# Nanobody variants against a CobQ/CobB/MinD/ParA domain protein

The target is a bacterial CobQ/CobB/MinD/ParA nucleotide binding domain-containing protein.

Target sequence: MSEPIFVAFATQKGGVGKSTLTTLVASYLYYNEGIEILAVDCDHPQHTLDTYRKHDFTVVAENPYLKKLTHSFFQKFKRKLYRILLTPPEDAVQVAKDYIAEGHEPAVVFFDITGTINNRHIVGLLAQMDYIFVPITTETGEMTSSLTFANHVQNKMLTTGNTRLKAVNLVWNKIPSREKTKLCETIDRYAATLGLHSLDTVMVNSTKFAKDGQQVGRTGMFRSTMLPPDKRLMKGTNLEALVSEIRNIIKV

Starting nanobody, numbered sequentially along the chain: EVQLVESGGGLVQPGGSLTLSCAASGFTYNIRRMAWYRQAPGKKRELVAYIFSSGSADYMDSVKGRFTISRDNAKNSVYLQMNSLRAEDTAVYYCAKTYSLDFSGPPDPYDYWGQGTLVTVSS

Modelled complex:
């Protein structure tokens, strides 16, 4: 039996879309591709993944179309929702291990991590990951924060060989238009001088993300902890490409 | 399944030209970065040139002005035009979907590779 792969989406600064990416990737792997996953919400004190799950229950319960869609999907899917476990960072790996010891066999455990590299518990948690994905945007403060964070993790954990960490990857997220491609390329060249790499997939900023909680009429959900993303809403988002690329990197 | 297939290698005299081609298949997404690497006998594989989907490209110092990388996004194909070839350009040339943009560093472990095509520059 192979051990589960520990994957983190991690930031120091909020607003880069970390928990949205965690949700989209975990949900696609689980609901669309049938890969067993566990999600661990280490986003103290906000606990955004837990909040997403609670919100998703409410949205589904209050929308007859989504309720019907959910029932129809799970009649065919035949498995329960993937678990989201709420924990402080210092307990996160042990909480995941305890879950596995109860007889569960996730192939991938996702950790949703927010926190500064000056916090020993955040550093300790990051050092126990197999792969870390750091969202990056073209907003100067967010971009600088993501580069600094990724560079620090790489230099202190990856290149030293003292941890199990296999890779740190930047993920371009919330990019307002394809015309910003030149800026991403310029920053990719700079990041390379630091030994950092970004994924090929660029996640674009889309009004579809802003509309998920404001259902009008009969539409599915794009970012959901409870349902596969709606196929029509996935068009133009690059989500399928992102998941394919991440699977290749983490070997699942 | 992802595949990268190189072609266009061969024997050429010093000062001659060759065009290498690479067809990429099996990707379900836009490939932002494509590259050519080469490996001479007894040497480490080195990055020769890379190109973004925008057409923006960079080259190792020893090939600047002699080699041109280009791509056709509709065909998922990348090309390397090699002019003014020298004996030291003799190597197996590999097409890659690359994450690495560092001409001094090792290849990235997540890179996809083709099988390679041999270029021999000999009088």
């Amino acid at each position: 039996m192979s051990e589960p792969i520990f994957v983190a989406f991690a930031t120091q600064k909020g607003g880069v879309g970390k928990s949205t990416l965690t949700t989209l990737v975990a949900s696609y792997l689980y609901y669309n591709e049938g890969i067993e996953i566990l999600a661990v919400d280490c986003d103290h004190p906000q606990h955004t993944l837990d909040t997403y799950r609670k919100h998703d229950f409410t949205v589904v319960a209050e929308n007859p179309y989504l309720k019907k869609l959910t029932h129809s999907f799970f009649q065919k899917f035949k498995r329960k929702l993937y678990r989201i476990l709420l924990t402080p960072p210092e307990d996160a790996v042990q909480v995941a291990k305890d879950y596995i010891a109860e007889g569960h066999e996730p192939a991938v455990v996702f950790f949703d991590i927010t926190g500064t590299i000056n916090n020993r518990h955040i550093v300790g948690l990051l050092a126990q990951m197999d792969y870390i994905f750091v969202p990056i945007t073209t907003e100067t403060g967010e971009m600088t924060s993501s580069l600094t964070f990724a560079n620090h993790v790489q230099n202190k954990m990856l290149t030293t060989g003292n941890t199990r960490l296999k890779a740190v990857n930047l993920v371009w997220n919330k990019i307002p238009s394809r015309e910003k491609t030149k800026l991403c390329e310029t920053i990719d060249r700079y990041a390379a001088t630091l030994g950092l790499h970004s994924l090929d997939t660029v996640m674009v900023n889309s009004t579809k993300f802003a509309k998920d909680g404001q259902q009008v009429g009969r539409t599915g959900m794009f970012r959901s902890t409870m349902l596969p993303p709606d196929k029509r809403l996935m068009k133009g988002t690059n989500l399928e490409a992102l998941v394919s690329e991440i699977r290749n990197i983490i070997k699942v | 399944e992802v595949q990268l297939v190189e072609s266009g290698g061969g024997l050429v005299q010093p000062g001659g030209s060759l065009t290498l081609s690479c067809a990429a298949s099996g990707f379900t997404y836009n490939i932002r970065r494509m590259a050519w690497y080469r490996q001479a006998p007894g040497k480490k594989r080195e990055l020769v040139a890379y190109i973004f989907s925008s057409g923006s490209a960079d080259y190792m110092d020893s090939v600047k002005g002699r080699f041109t990388i280009s791509r056709d996004n509709a065909k998922n194909s990348v090309y390397l035009q090699m002019n003014s070839l020298r004996a030291e350009d003799t190597a197996v040339y590999y097409c890659a979907k690359t994450y690495s943009l560092d001409f001094s560093g090792p290849p990235d472990p997540y890179d996809y590779w083709g099988q390679g095509t041999l270029v021999t520059v000999s009088s």

All structures here are modeled, and every effect on binding is computed, not measured.

## L101R

Binder Leu101, in CDR3, rests against target Asp188. Computed for L101R: much weaker binding to the target.

The variant has no reliable pose to inspect. Arginine might seem a good partner for aspartate, but target Arg189 is also close, so charge repulsion or crowding may outweigh that attraction. Leu101 stays.

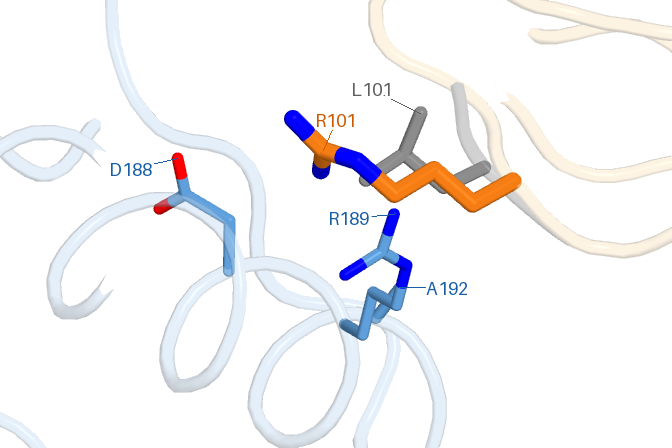
L101R, with the old side chain in gray, the new one in orange, and target Asp188, Arg189 and Ala192 in blue. Each close-up shows one of several predicted models, with close polar atoms joined by dashes; a bond that most other predictions lack is treated as absent in the text.

## S56W and D58Y

Both CDR2 residues hold target Arg189, Ser56 by a hydrogen bond and Asp58 by a salt bridge. The S56W/D58Y variant is set against the starting design, and its predicted binding is far inferior.

No dependable complex emerges. Two bulky aromatics probably disrupt the polar surroundings of Arg189, though their separate effects are unknown. Neither is kept.

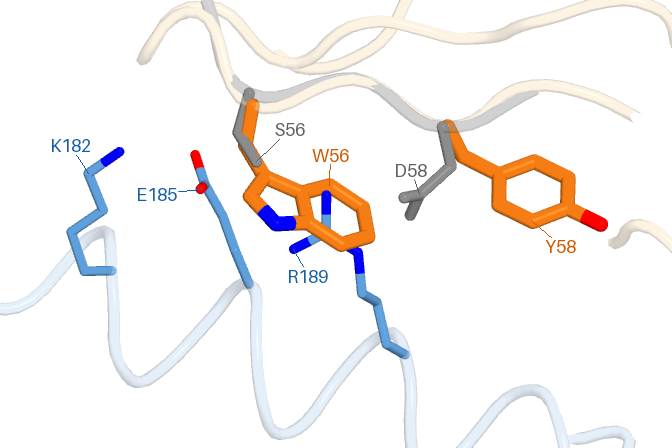
S56W and D58Y laid onto the earlier pose, beside target Lys182, Glu185 and Arg189.

## T28E and S100H

Binder Thr28, in CDR1, grazes target Ser244, while Ser100, in CDR3, just reaches target His197. T28E with S100H on the target: a probable wash in predicted binding.

Glu28 brushes target Ala241 and Ser244, and His100 finds no lasting partner. Binder Lys97 and Tyr110 lose their packing with target Asp200 and Ile249, respectively. Both mutated sites seem peripheral, and the starting design stands.

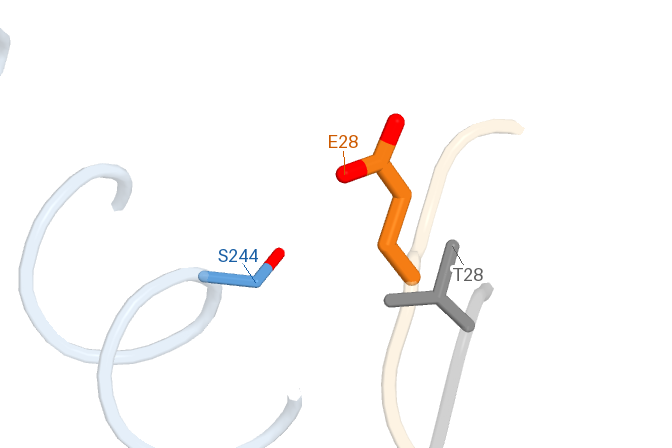
T28E beside target Ser244.

## L101K

Lysine replaces binder Leu101, the leucine lying against target Asp188. With L101K, the binder is expected to bind the target far less readily.

The pose is again uncertain. Lysine and arginine fare alike, suggesting that this site disfavors long, positive side chains despite the neighboring acid. The mutation is dropped.

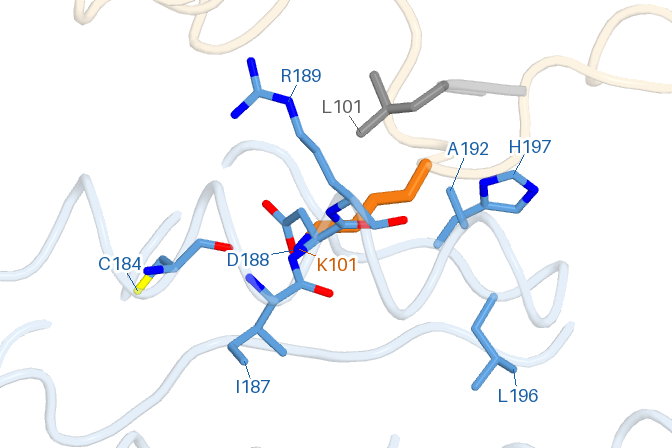
L101K laid onto the earlier pose, near target Asp188, Arg189, Ala192 and His197.

## F52L and Y110L

Binder Phe52, in CDR2, lies across target Glu185 and Arg189. Tyr110, in CDR3, contacts target Tyr131, Ala167 and Ile249. Computed for F52L with Y110L: essentially unaltered binding.

Leu52 retains only Glu185, and Leu110 only Ile249. Binder Tyr50 and Asp58 lose their bonds to target Arg189, and binder Tyr99 loses its packing with target Glu245. New hydrogen bonds join binder Thr28 to target Ser244 and the binder's Ser54 backbone to Glu185. Gains and losses may cancel, and the pair is not adopted.

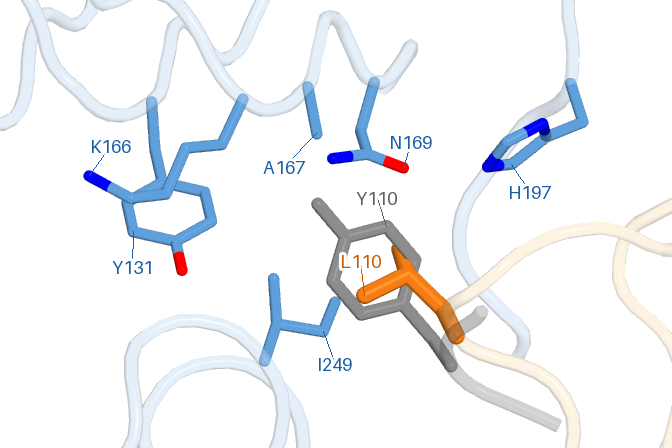
Y110L among target Tyr131, Ala167, His197 and Ile249.

## F52K

This mutation removes the binder's Phe52 ring from target Glu185 and Arg189. Set against the starting design, the F52K variant is far inferior in modeled binding.

It cannot be placed on the target with confidence. Lysine could pair with Glu185, but it probably repels Arg189 and lacks a flat face to cover those long side chains. Phe52 stays.

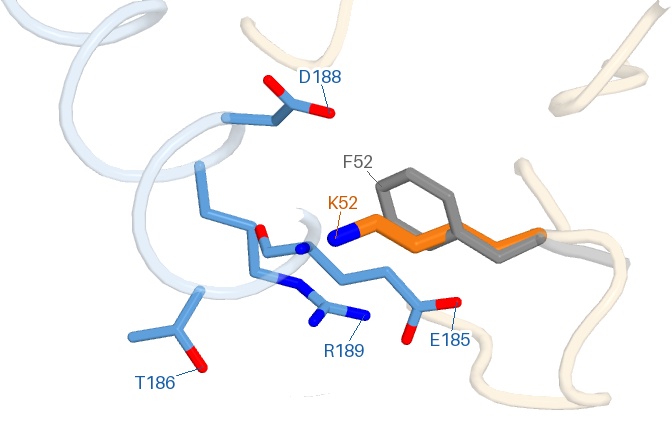
F52K laid onto the earlier pose, near target Glu185, Asp188 and Arg189.

## Y110L

Binder Tyr110, which touches target Tyr131, Ala167 and Ile249, now changes alone. Y110L on the target: a predicted improvement.

Leu110 contacts only Ile249. Binder Thr28 gains its hydrogen bond to target Ser244, while binder Lys97 loses packing with target Asp200. A smaller side chain may let the nanobody settle more comfortably. The result also implies that F52L offsets this benefit in the earlier pair. Y110L is carried forward.

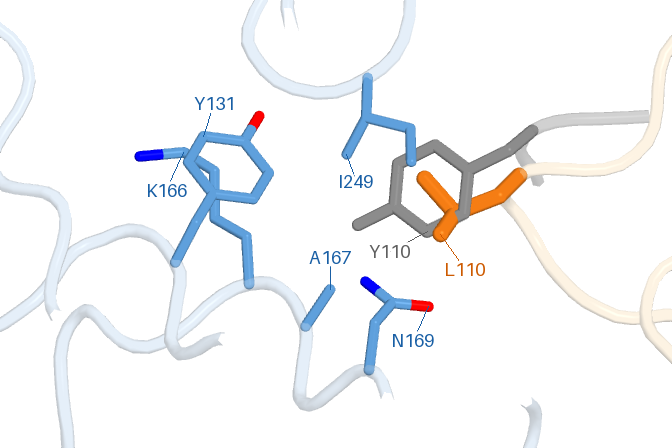
Y110L beside target Tyr131, Ala167 and Ile249.

## I31L

Binder Ile31, in CDR1, makes only glancing contact with target Asp200. With I31L, the binder is predicted to bind more readily than the best design so far.

Leu31 touches Asp200 just as lightly, so its own contacts do not explain the gain. Binder Phe52 now also reaches target Asp188, perhaps through a small adjustment of the loops. I31L is kept.

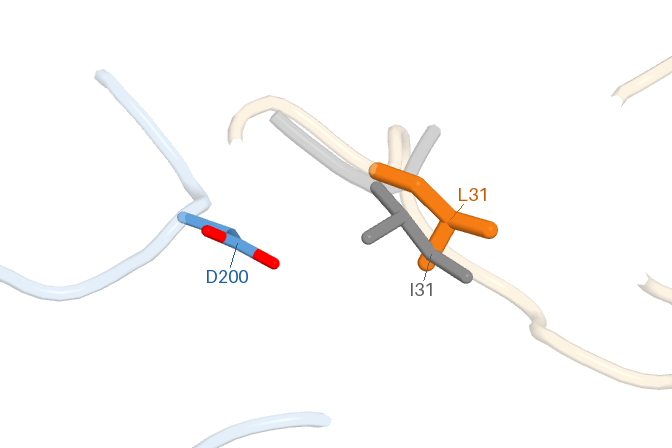
I31L beside target Asp200.

## D108S

Binder Asp108, in CDR3, hydrogen-bonds to target His197. Computed for D108S: tighter binding to the target.

Ser108 has no persistent target partner. However, binder Tyr29 gains a hydrogen bond to target Asn248, and binder Leu110 now meets target Ala167. The old bond may not repay the cost of drawing a charged group partly out of water, or it may constrain the loop. D108S joins the best design so far.

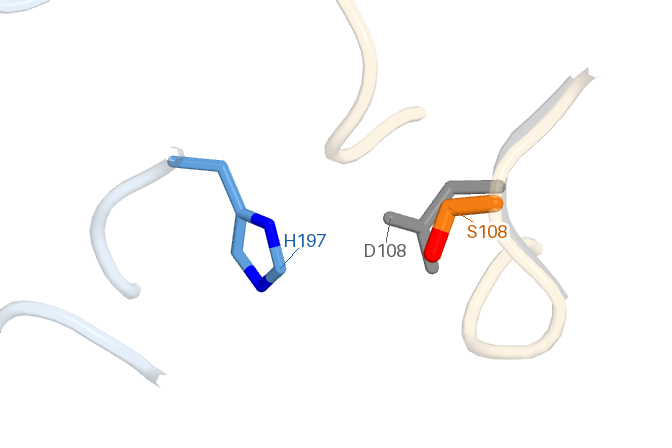
D108S beside target His197.

## R33K and L110N

Binder Arg33, in CDR1, forms salt bridges with target Asp188 and Asp200, and hydrogen-bonds to the Ser198 side chain and the backbone of Ser198 and Leu199. Binder Leu110 sits against target Ala167 and Ile249. The R33K/L110N variant is set against the best design so far, and its predicted binding is superior.

Lys33 keeps only the bond to the Ser198 backbone, Asn110 touches only Ile249, and binder Tyr29 loses its bond to target Asn248. These sparser contacts do not explain the improvement, and neither mutation can be credited alone. Both are carried forward.

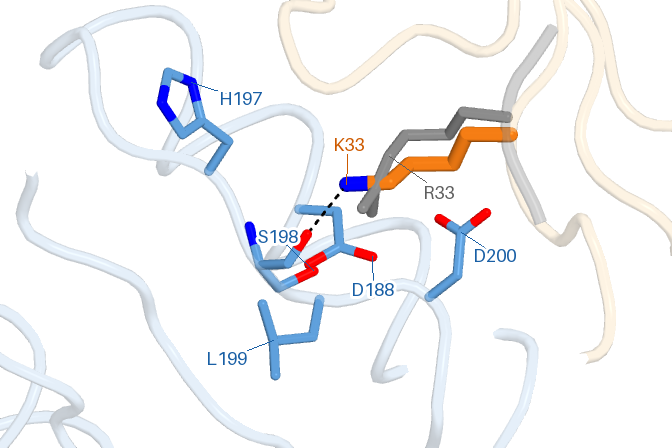
R33K near target Asp188, Ser198, Leu199 and Asp200.

## F52L and S108G

Binder Phe52 now covers target Glu185, Asp188 and Arg189, while binder Ser108 at most skims target His197. F52L with S108G on the target: a large predicted impairment.

Leu52 reaches only Glu185, Gly108 makes no stable contact, and binder Asp58 loses its salt bridge to Arg189. That bridge disappears in both variants containing F52L, suggesting that the ring helps position Arg189. Glycine may also loosen CDR3, so the loss cannot be assigned to one mutation. Neither is kept.

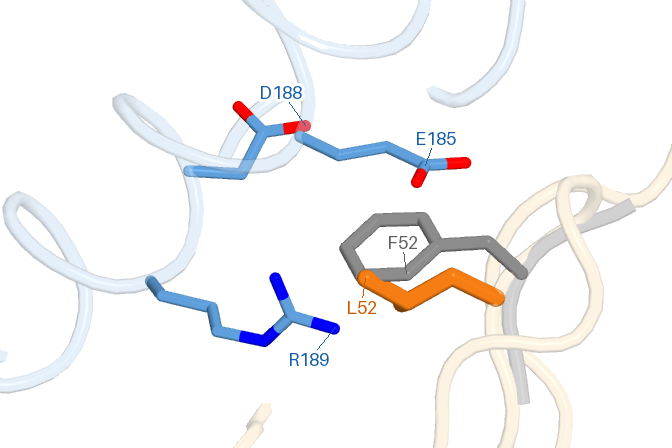
F52L beside target Glu185, Asp188 and Arg189.

## Y99Q

Binder Tyr99, in CDR3, nestles among target His197, Leu199 and Glu245, and hydrogen-bonds to Glu245. With Y99Q, the binder is expected to bind much less readily.

Gln99 still touches His197, bonds to it through its own backbone, and hydrogen-bonds to target Asn169, but it leaves Leu199 and Glu245. Binder Lys97 gains a salt bridge to Glu245 and loses packing with target Asp200. These polar links apparently cannot replace the aromatic surface. Tyr99 stays.

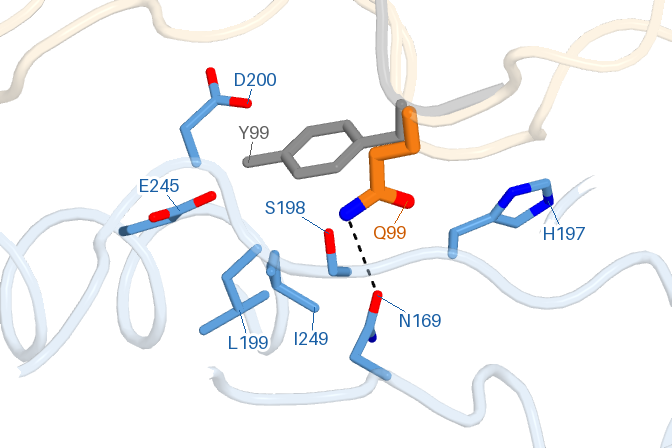
Y99Q among target Asn169, His197, Leu199 and Glu245.

## S54N

Binder Ser54, in CDR2, hydrogen-bonds to target Glu185. Computed for S54N: much weaker binding to the target.

Asn54 also bonds to Glu185, and binder Lys33 even gains a salt bridge to target Asp200. The contacts leave the loss unexplained, although the larger amide might strain the CDR2 turn. Ser54 is retained.

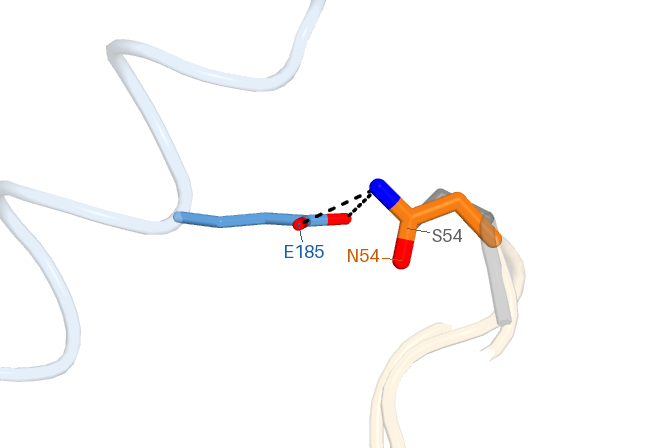
S54N beside target Glu185.

## R32H

Binder Arg32, in CDR1, forms a salt bridge with target Asp188 and hydrogen-bonds to Ser198 and the backbone of Leu199 and Asp200. It also bonds to Asp200 through its own backbone and lies against Asp200 and Val202. Set against the best design so far, the R32H variant is far inferior in predicted binding.

His32 hydrogen-bonds to Asp200 and contacts both it and target Glu245. The pose shifts, separating binder Thr28 from its bond to target Ser244, and binder Tyr29 from target Asp200 and Ala241. Shorter and mostly neutral, histidine probably cannot span arginine's network. Arg32 stays.

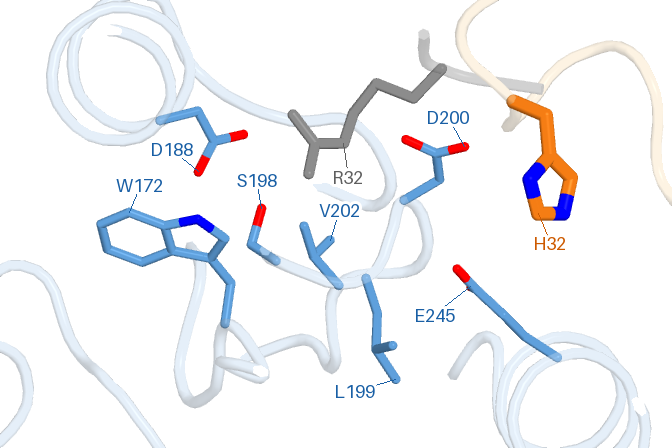
R32H near target Asp188, Ser198, Leu199, Asp200, Val202 and Glu245.

## The resulting design

The best design overall carries I31L, R33K, D108S and Y110N, the last reached by way of leucine. Its predicted binding is far better than that of the start, and its interface is modeled with confidence.

Final sequence: EVQLVESGGGLVQPGGSLTLSCAASGFTYNLRKMAWYRQAPGKKRELVAYIFSSGSADYMDSVKGRFTISRDNAKNSVYLQMNSLRAEDTAVYYCAKTYSLDFSGPPSPNDYWGQGTLVTVSS

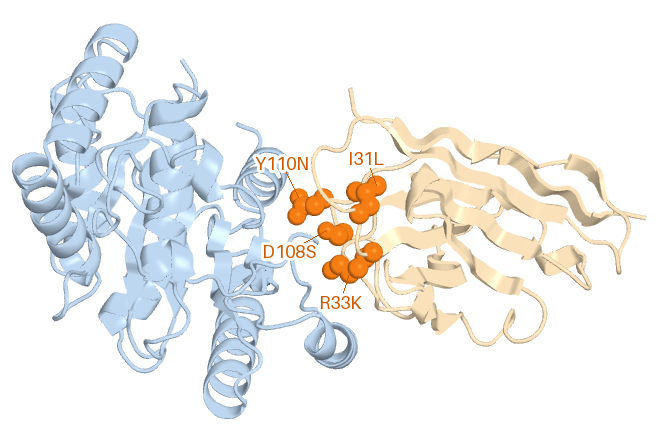
The final complex, with the target in pale blue, the binder in pale orange, and side chains that differ from the start as orange spheres.

## What this target wants from a binder

The predictions favor a long, positive arginine at binder position 32, linking target Asp188 to the loop from Ser198 to Val202. They also favor an aromatic tyrosine at binder position 99, covering target His197, Leu199 and Glu245.

Along the target helix bearing Glu185, Asp188 and Arg189, they favor nonpolar cover from binder Phe52 and Leu101. Small polar binder residues complete this patch: Ser54 for Glu185, and Ser56 and the acidic Asp58 for Arg189, which binder Tyr50 also holds.

Elsewhere on the binder, they favor leucine at 31, serine over aspartate at 108, and a side chain smaller than tyrosine at 110. Lys33 and Asn110 are supported only as a pair.

The changes to avoid in these models are lysine or arginine at 101, lysine and probably leucine at 52, paired bulky aromatics at 56 and 58, asparagine at 54, glutamine at 99 and histidine at 32. A nearby target acid is not reason enough to add a positive charge, and more contacts do not always mean better predicted binding.